# Fitting a small β-sheet to an acetolactate synthase regulatory domain

The surface to be covered is formed by a helix, a neighboring β-strand and the loops around them, with hydrophobic side chains in the middle and charged ones at the rim. It belongs to an acetolactate synthase 3 regulatory subunit domain protein from Sphingomonadales, and the sequence here may be one domain of it. The binder, a 78-residue miniprotein, lays a four-stranded sheet against this surface.

Target sequence: MNDKIRIDFAMAEGAVLRVLGLIERRGYRLCAIGMTEHEDGETASMELEIAARDAGRDLAVLDRQIRRLVGIRAVARFPMPMASAA

Starting binder: MEEALRRLERDGPMELVERSSRGVLTVYAWKSEDGGYALLIWPRDRETRRQESRFVPAASLAEAIRLVRREVEAFGAQ

Structure prediction before any mutation:
């Protein structure tokens, strides 16, 4: 039911809020979030648990939209999609 | 940080930062689409490099302010 994603990003003013706002605007509810600053002091990870508010939401669309935001370095979904490897 | 949070309704989502010799406390605050409030509280200790984050829903702005006040006090008491 809930989707888990990890987002690696460059820490900059507004980066976290832009991601969270996009998720809500695309029809997801934020269930949990954790933050980890990396050892370089310049990047961090958000680990998110989200739930679509209605059926028919495509997580792959959200994934692509997040990747387009300034400062996003990687997006990973869990469990990892097997079919997307092709 | 508390003073800025009182303006959440007017100013919208905010990223609030408290710095000290110990490290950095970051608080992200926004109003949920469900009518409540949300806080993401992220203390980071410069000396030990310890960090932890907490996602905390709040039913009212007053509750959110009390939570942030406690976190700022705890952060400064180290």
């Amino acid at each position: 039911m809930n989707d888990k994603i990890r987002i690696d990003f460059a820490m900059a003013e507004g980066a976290v809020l832009r991601v969270l706002g996009l998720i809500e605007r695309r029809g997801y509810r934020l269930c949990a979030i954790g933050m980890t600053e990396h050892e370089d002091g310049e990047t961090a990870s958000m680990e998110l648990e989200i739930a679509a508010r209605d059926a028919g939401r495509d997580l792959a669309v959200l994934d692509r939209q997040i990747r387009r935001l300034v400062g996003i370095r990687a997006v990973a979904r869990f469990p990892m999609p097997m079919a997307s490897a092709a | 940080m508390e003073e800025a949070l009182r303006r959440l309704e007017r100013d919208g989502p905010m990223e609030l930062v408290e710095r000290s010799s110990r490290g950095v406390l970051t608080v992200y605050a926004w109003k949920s689409e469900d009518g409540g409030y949300a806080l993401l509280i992220w203390p980071r200790d410069r000396e030990t490099r310890r960090q932890e984050s907490r996602f905390v829903p709040a039913a009212s702005l007053a509750e959110a302010i009390r939570l942030v006040r406690r976190e700022v006090e705890a952060f400064g008491a180290q």

All structures and changes in binding come from a computational model's assessment of each interface, and none is measured. Each variant is made from the best design so far, the incumbent, and compared with it.

## The third and fourth strands

What does I41A do in the binder's third strand? The variant is expected to be a stronger binder, and it becomes the incumbent. Neither isoleucine nor alanine makes steady contact with the target here, but the adjacent binder Trp42 now reaches target Ala44. The smaller side chain may let the sheet settle differently.

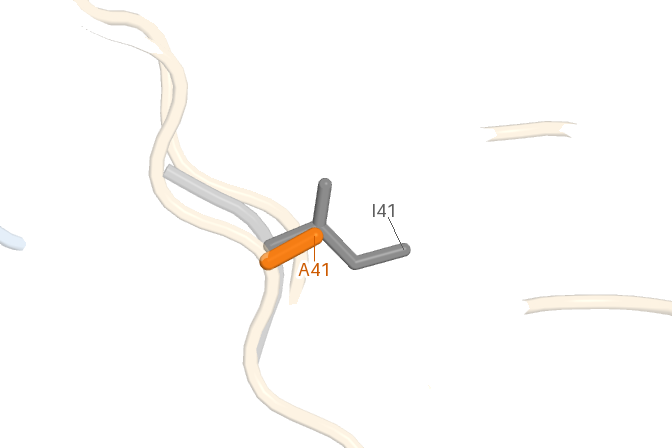
I41A, with no target residue near enough to draw; in the close-ups the old side chain is gray, the new one orange and target residues blue. The close-ups each come from a single predicted structure, whose polar contacts are dashed; the text goes by what most predictions agree on, which may be fewer bonds.

How does S53Y fare in the fourth strand? It is expected to be a much weaker binder and is dropped. Binder Ser53 lies against target Met35 and hydrogen-bonds to its backbone. Tyrosine spreads over target Ile33, Gly34 and Met35 but loses that bond, while binder Trp42 loses target Ala44 and binder Phe55 loses target Cys31. The ring probably crowds a spot suited to a small polar group.

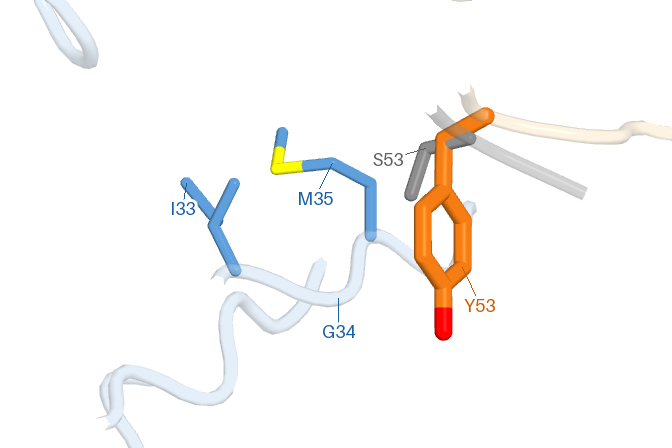
S53Y beside target Ile33, Gly34 and Met35.

What about W42V, back in the third strand? A weaker binder is expected, so tryptophan stays. Its broad ring covers target Met11, Met35, Thr36, Glu37 and Ala44, whereas valine reaches only Met35. The loss of buried surface is the likely cost.

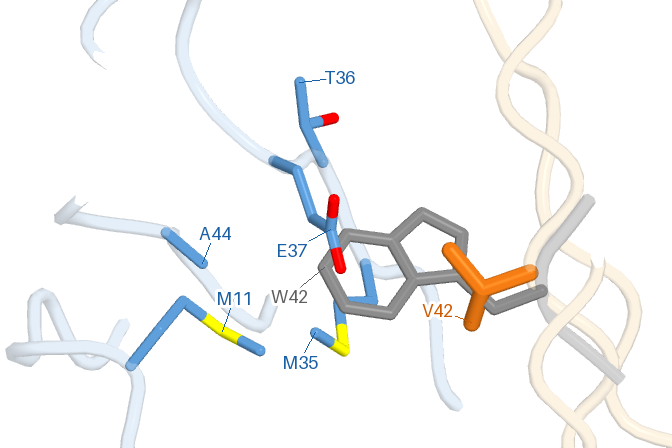
W42V with target Met11, Met35, Thr36, Glu37 and Ala44.

What happens when L40F/R44K/F55R changes both strands at once? This variant is expected to be a far weaker binder, and the incumbent holds. The whole binder shifts on the target. Its Phe40 leaves target Met35 and lies along Leu30 through Ile33, and its Lys44 keeps the salt bridge to target Glu37 without arginine's close packing.

Binder Arg55 trades a hydrophobic seat for a salt bridge to target Glu24 and backbone hydrogen bonds to Leu30 and Cys31, but brings its charge close to target Arg29 and Arg53. Elsewhere, binder Glu15 loses its hydrogen bond to target Gly14. No single edit can be assigned the blame.

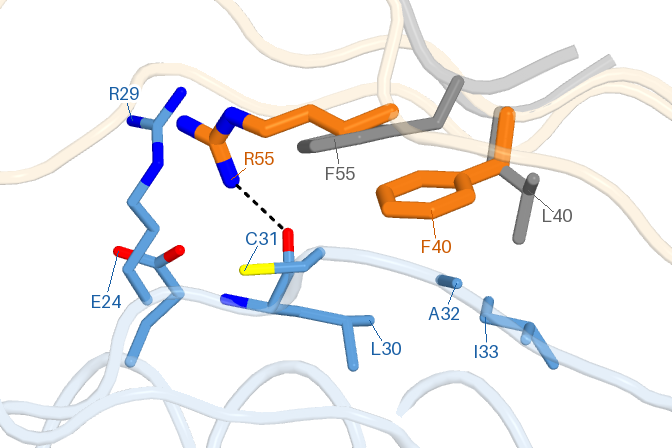
F55R and L40F, with the old binder laid onto the new pose, beside target Glu24 and Arg29 through Ile33.

Does L40I, a swap between isomers, make a difference? It is expected to be a much weaker binder and is set aside. Binder Leu40 touches target Ile33 and Met35, while isoleucine keeps only Ile33. Binder Phe55 also loses target Ala32, and new contacts elsewhere do not compensate. Since the two side chains are equally large, shape is the probable cause: isoleucine branches closer to the backbone.

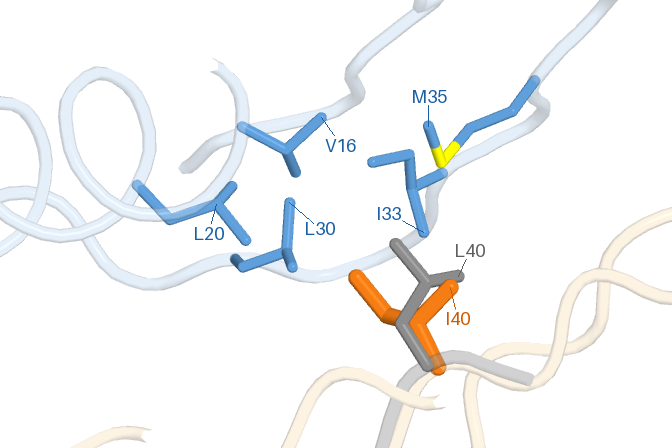
L40I among target Val16, Leu20, Leu30, Ile33 and Met35.

## The borders of the sheet

Where does E15D/S32P/E33D lead? It yields what is expected to be a far weaker binder, and none of its edits is kept. In the first strand, binder Glu15 hydrogen-bonds to the backbone of target Gly14; the shorter aspartate loses this bond and sits near the like charge of target Glu13. Binder position 32 only grazes target Glu24 before and after, and binder Asp33 stays against that glutamate, adding a backbone hydrogen bond. The lost bond or a strand distorted by proline could be responsible, but the variant cannot separate them.

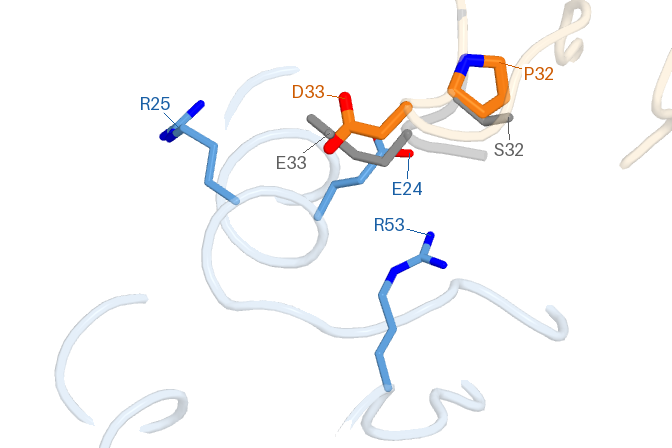
E33D and S32P near target Glu24, Arg25 and Arg53.

What comes of K31R in the second strand? The variant is expected to be neither a stronger nor a weaker binder, so lysine remains. Both residues are positively charged and make only glancing contact with target Glu24, leaving little to change.

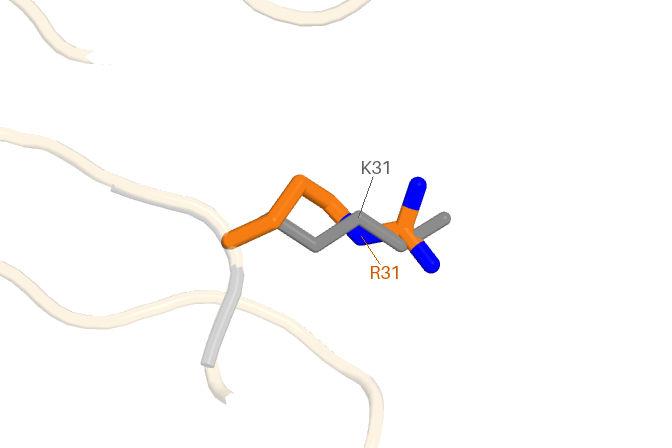
K31R, with no target residue close enough to show.

How does the fourth strand respond to Q51M? Predicted binding is about the same, and the incumbent is retained. Binder Gln51 rests against target Thr36 and Glu37 and hydrogen-bonds to the Glu37 backbone, whereas methionine makes no lasting contact. Those interactions appear dispensable, at least with a flexible side chain of similar length in place.

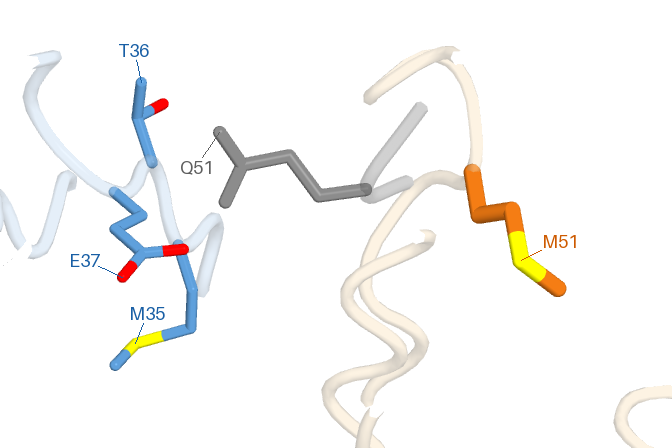
Q51M alongside target Met35, Thr36 and Glu37.

And F55N, farther along that strand? Here a much weaker binder is expected, and the edit is discarded. Binder Phe55 covers target Leu30, Cys31, Ala32 and Ile33. Asparagine replaces all of that with a hydrogen bond to the Cys31 backbone, and binder Pro13 also loses target Leu17. A polar bond seems a poor exchange for shielding this hydrophobic stretch.

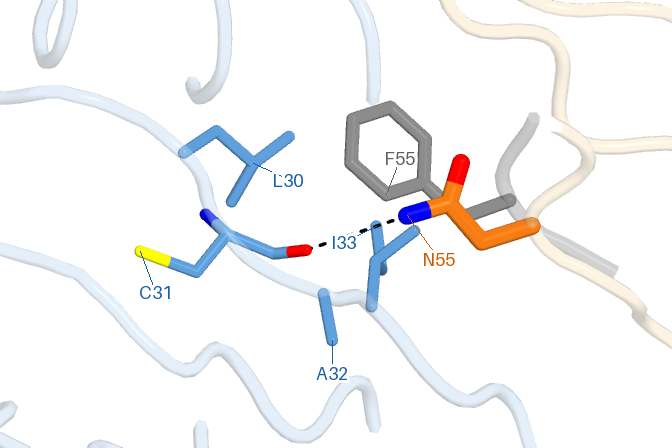
F55N against target Leu30, Cys31, Ala32 and Ile33.

## The binder's second helix and the rim

What does R70A bring to the binder's second helix? The variant is expected to be a stronger binder and takes over as incumbent, carrying I41A with it. Neither side chain has steady contact with the target, so the contacts do not explain the gain. Alanine favors helices and may steady the fold.

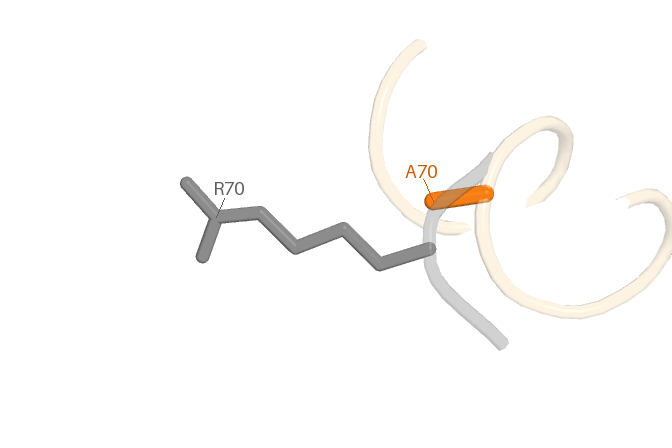
R70A, with no target residue within drawing range.

What follows from D34E, in the loop after the second strand? It is expected to be a weaker binder, so aspartate stays. Binder Asp34 only brushes target Arg29 and Arg53, while the longer glutamate leans on Arg29 and forms a salt bridge with Arg53. These added contacts do not account for the decline, though exposed salt bridges often contribute little because water competes for both partners.

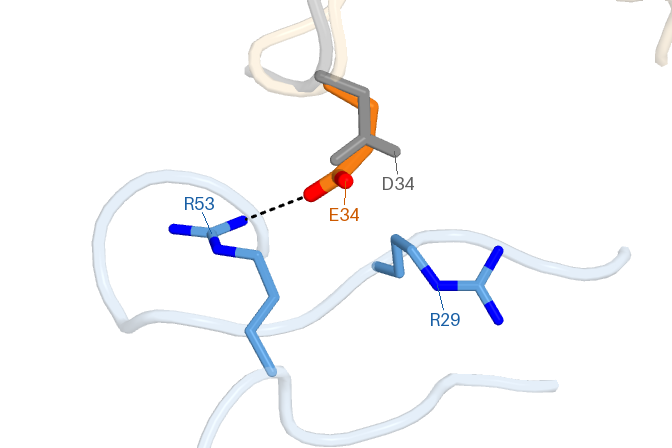
D34E with target Arg29 and Arg53.

How does a larger ring behave in F55W? The expectation is a weaker binder, and phenylalanine is kept. Tryptophan still meets target Leu30, Cys31 and Ile33 but loses Ala32. This suggests that the patch rewards a particular fit more than sheer size.

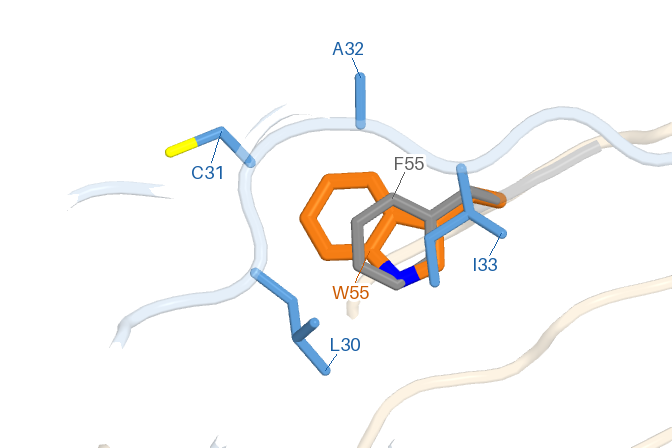
F55W over target Leu30, Cys31, Ala32 and Ile33.

What about a smaller ring in the second strand, with Y28H? The variant is expected to bind about as well as the incumbent and is not adopted. Histidine contacts target Val16 and Leu17 just as tyrosine does, and binder Trp30 gains a contact with Leu17. Either flat ring seems able to cover this end of the target helix.

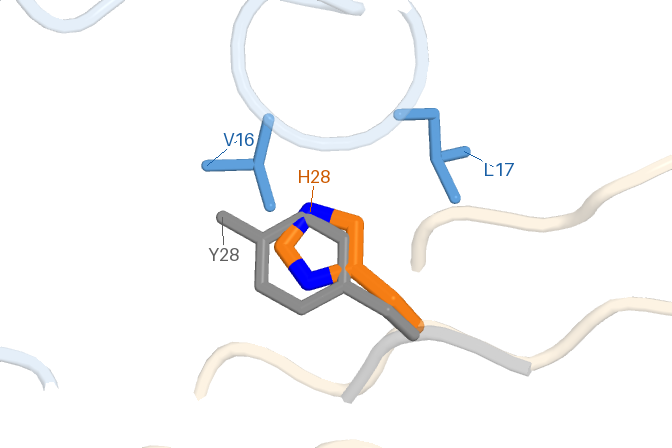
Y28H facing target Val16 and Leu17.

## Both faces of the central strands

How does W42V fare now that the binder carries R70A? Again it is expected to be a weaker binder, and it is left behind. Valine keeps target Met35 but gives up Met11, Glu37 and Ala44, and binder Ser53 no longer nestles against Met35. The repeat supports the idea that this position needs a broad side chain.

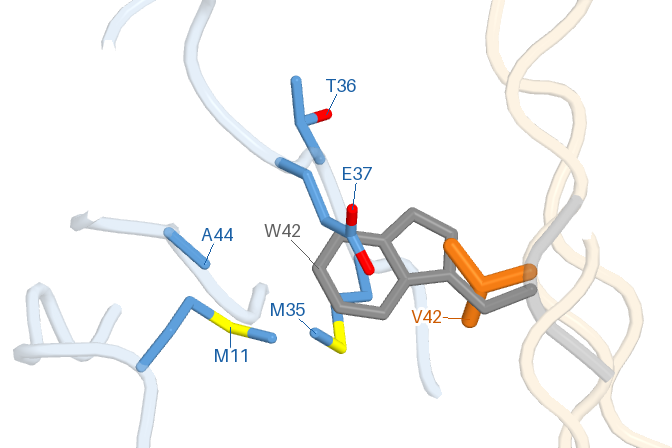
W42V amid target Met11, Met35, Thr36, Glu37 and Ala44.

What is the effect of L39M/P43Y/E52R, in the third and fourth strands? The combination is expected to be a stronger binder, and all three edits join the incumbent. None of these positions has steady target contact before or after, so the contacts offer no explanation. Replacing a proline could make the strand more regular, but no edit is tested alone and the credit belongs to the set.

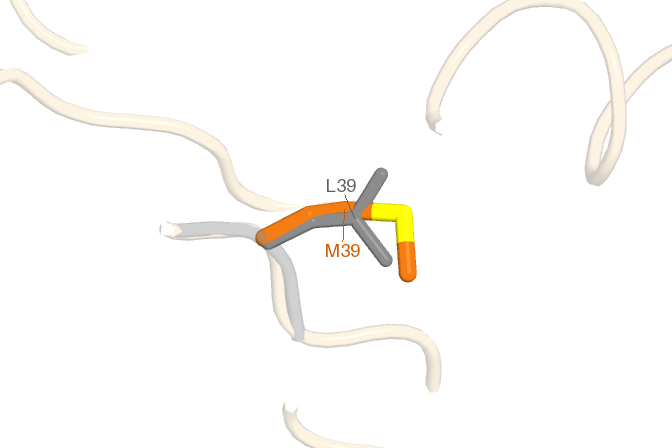
L39M, with no target residue near enough to appear.

Can a flexible hydrophobic chain stand in for the ring in F55M? This variant is expected to be a weaker binder, so the incumbent is unchanged. Methionine holds target Leu30 and Ile33 but loses Cys31 and Ala32. Like tryptophan, it costs less than asparagine does, which suggests that hydrophobic character matters and that phenylalanine's shape adds to it.

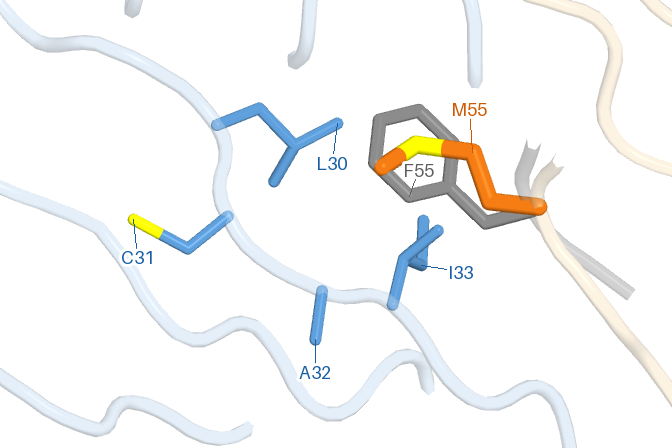
F55M next to target Leu30, Cys31, Ala32 and Ile33.

## Around target Glu37 and Glu24

What happens when R44M removes a charge from the third strand? A weaker binder is expected, and arginine stays. Binder Arg44 both lies along target Glu37 and forms a salt bridge with it. Methionine preserves only the packing, so this particular charge pair probably does contribute.

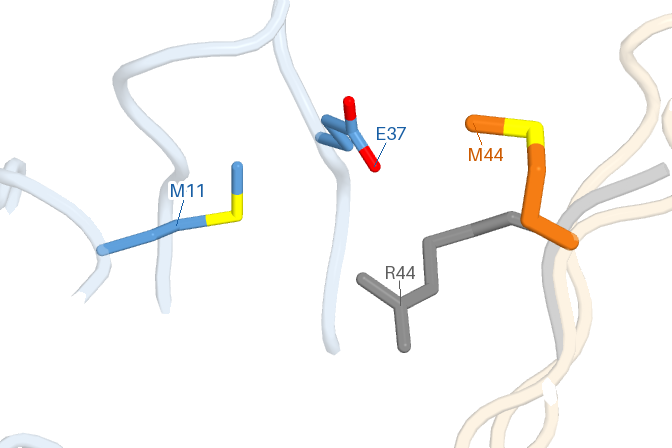
R44M with target Met11 and Glu37.

And when E33I removes a charge from the binder's loop? No real change in binding is predicted, and the edit is not carried forward. Glutamate and isoleucine both rest against target Glu24 and hydrogen-bond to it through the binder's backbone. Because that bond needs no particular side chain, the position may have some freedom.

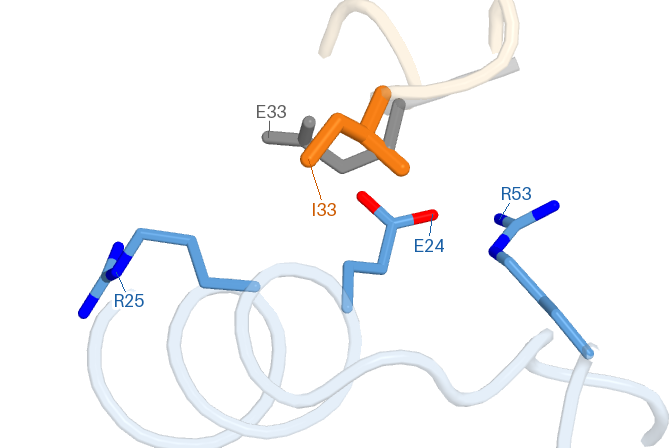
E33I near target Glu24, Arg25 and Arg53.

What does Q51I do in the fourth strand? It is expected to be a far weaker binder, and glutamine remains. Isoleucine still touches target Thr36 but loses the packing and hydrogen bond with Glu37. That cannot be the whole reason, since methionine loses these too at no apparent cost. Branching near the backbone may fit poorly here, although the contacts do not show it.

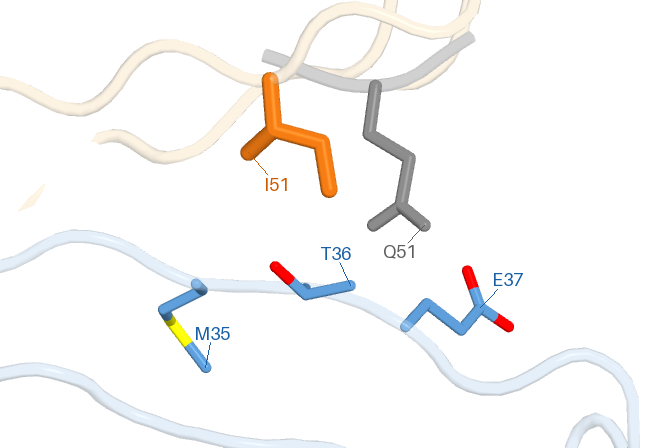
Q51I beside target Met35, Thr36 and Glu37.

## What the target asks of a binder

The best design overall carries L39M/I41A/P43Y/E52R/R70A. It is expected to be a much stronger binder than the starting design, and its interface is predicted with confidence.

Final binder: MEEALRRLERDGPMELVERSSRGVLTVYAWKSEDGGYAMLAWYRDRETRRQRSRFVPAASLAEAIRLVRAEVEAFGAQ

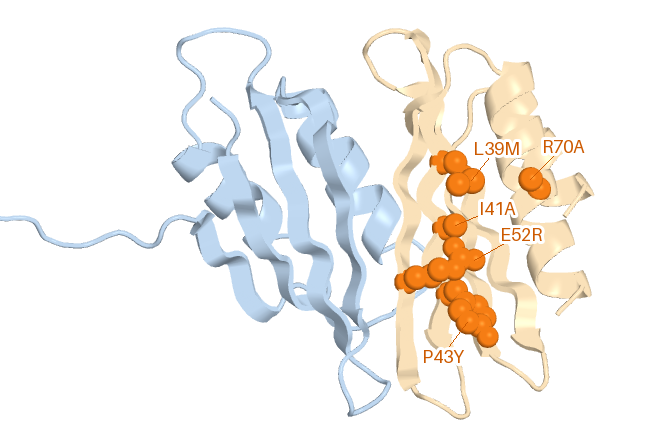
The final complex, with the target pale blue, the binder pale orange and side chains that differ from the start shown as orange spheres.

Every retained edit lies at a position without steady target contact. The predictions therefore favor preserving the binding face while adjusting the structure that supports it.

On that face, they favor closely fitted hydrophobic side chains: binder Leu40 against target Ile33 and Met35, a broad Trp42 spanning target Met11, Met35, Glu37 and Ala44, and Phe55 along target Leu30 through Ile33. They also favor a small polar residue at binder position 53 to bond with the target's Met35 backbone, and a positive charge at binder position 44 to pair with target Glu37.

Binder Pro13, Tyr28 and Trp30 cover the target helix, and binder Glu15 bonds to target Gly14, though of these only Tyr28 is varied alone. The model tolerates histidine there, as it does arginine at binder position 31, isoleucine at 33 and methionine at 51.

The predictions argue against isoleucine at binder positions 40 and 51, a bulky ring at 53, a small side chain at 42, a longer acid at 34 and any of the tested replacements for Phe55. On this target they favor the right shape in the right place over simply adding contacts.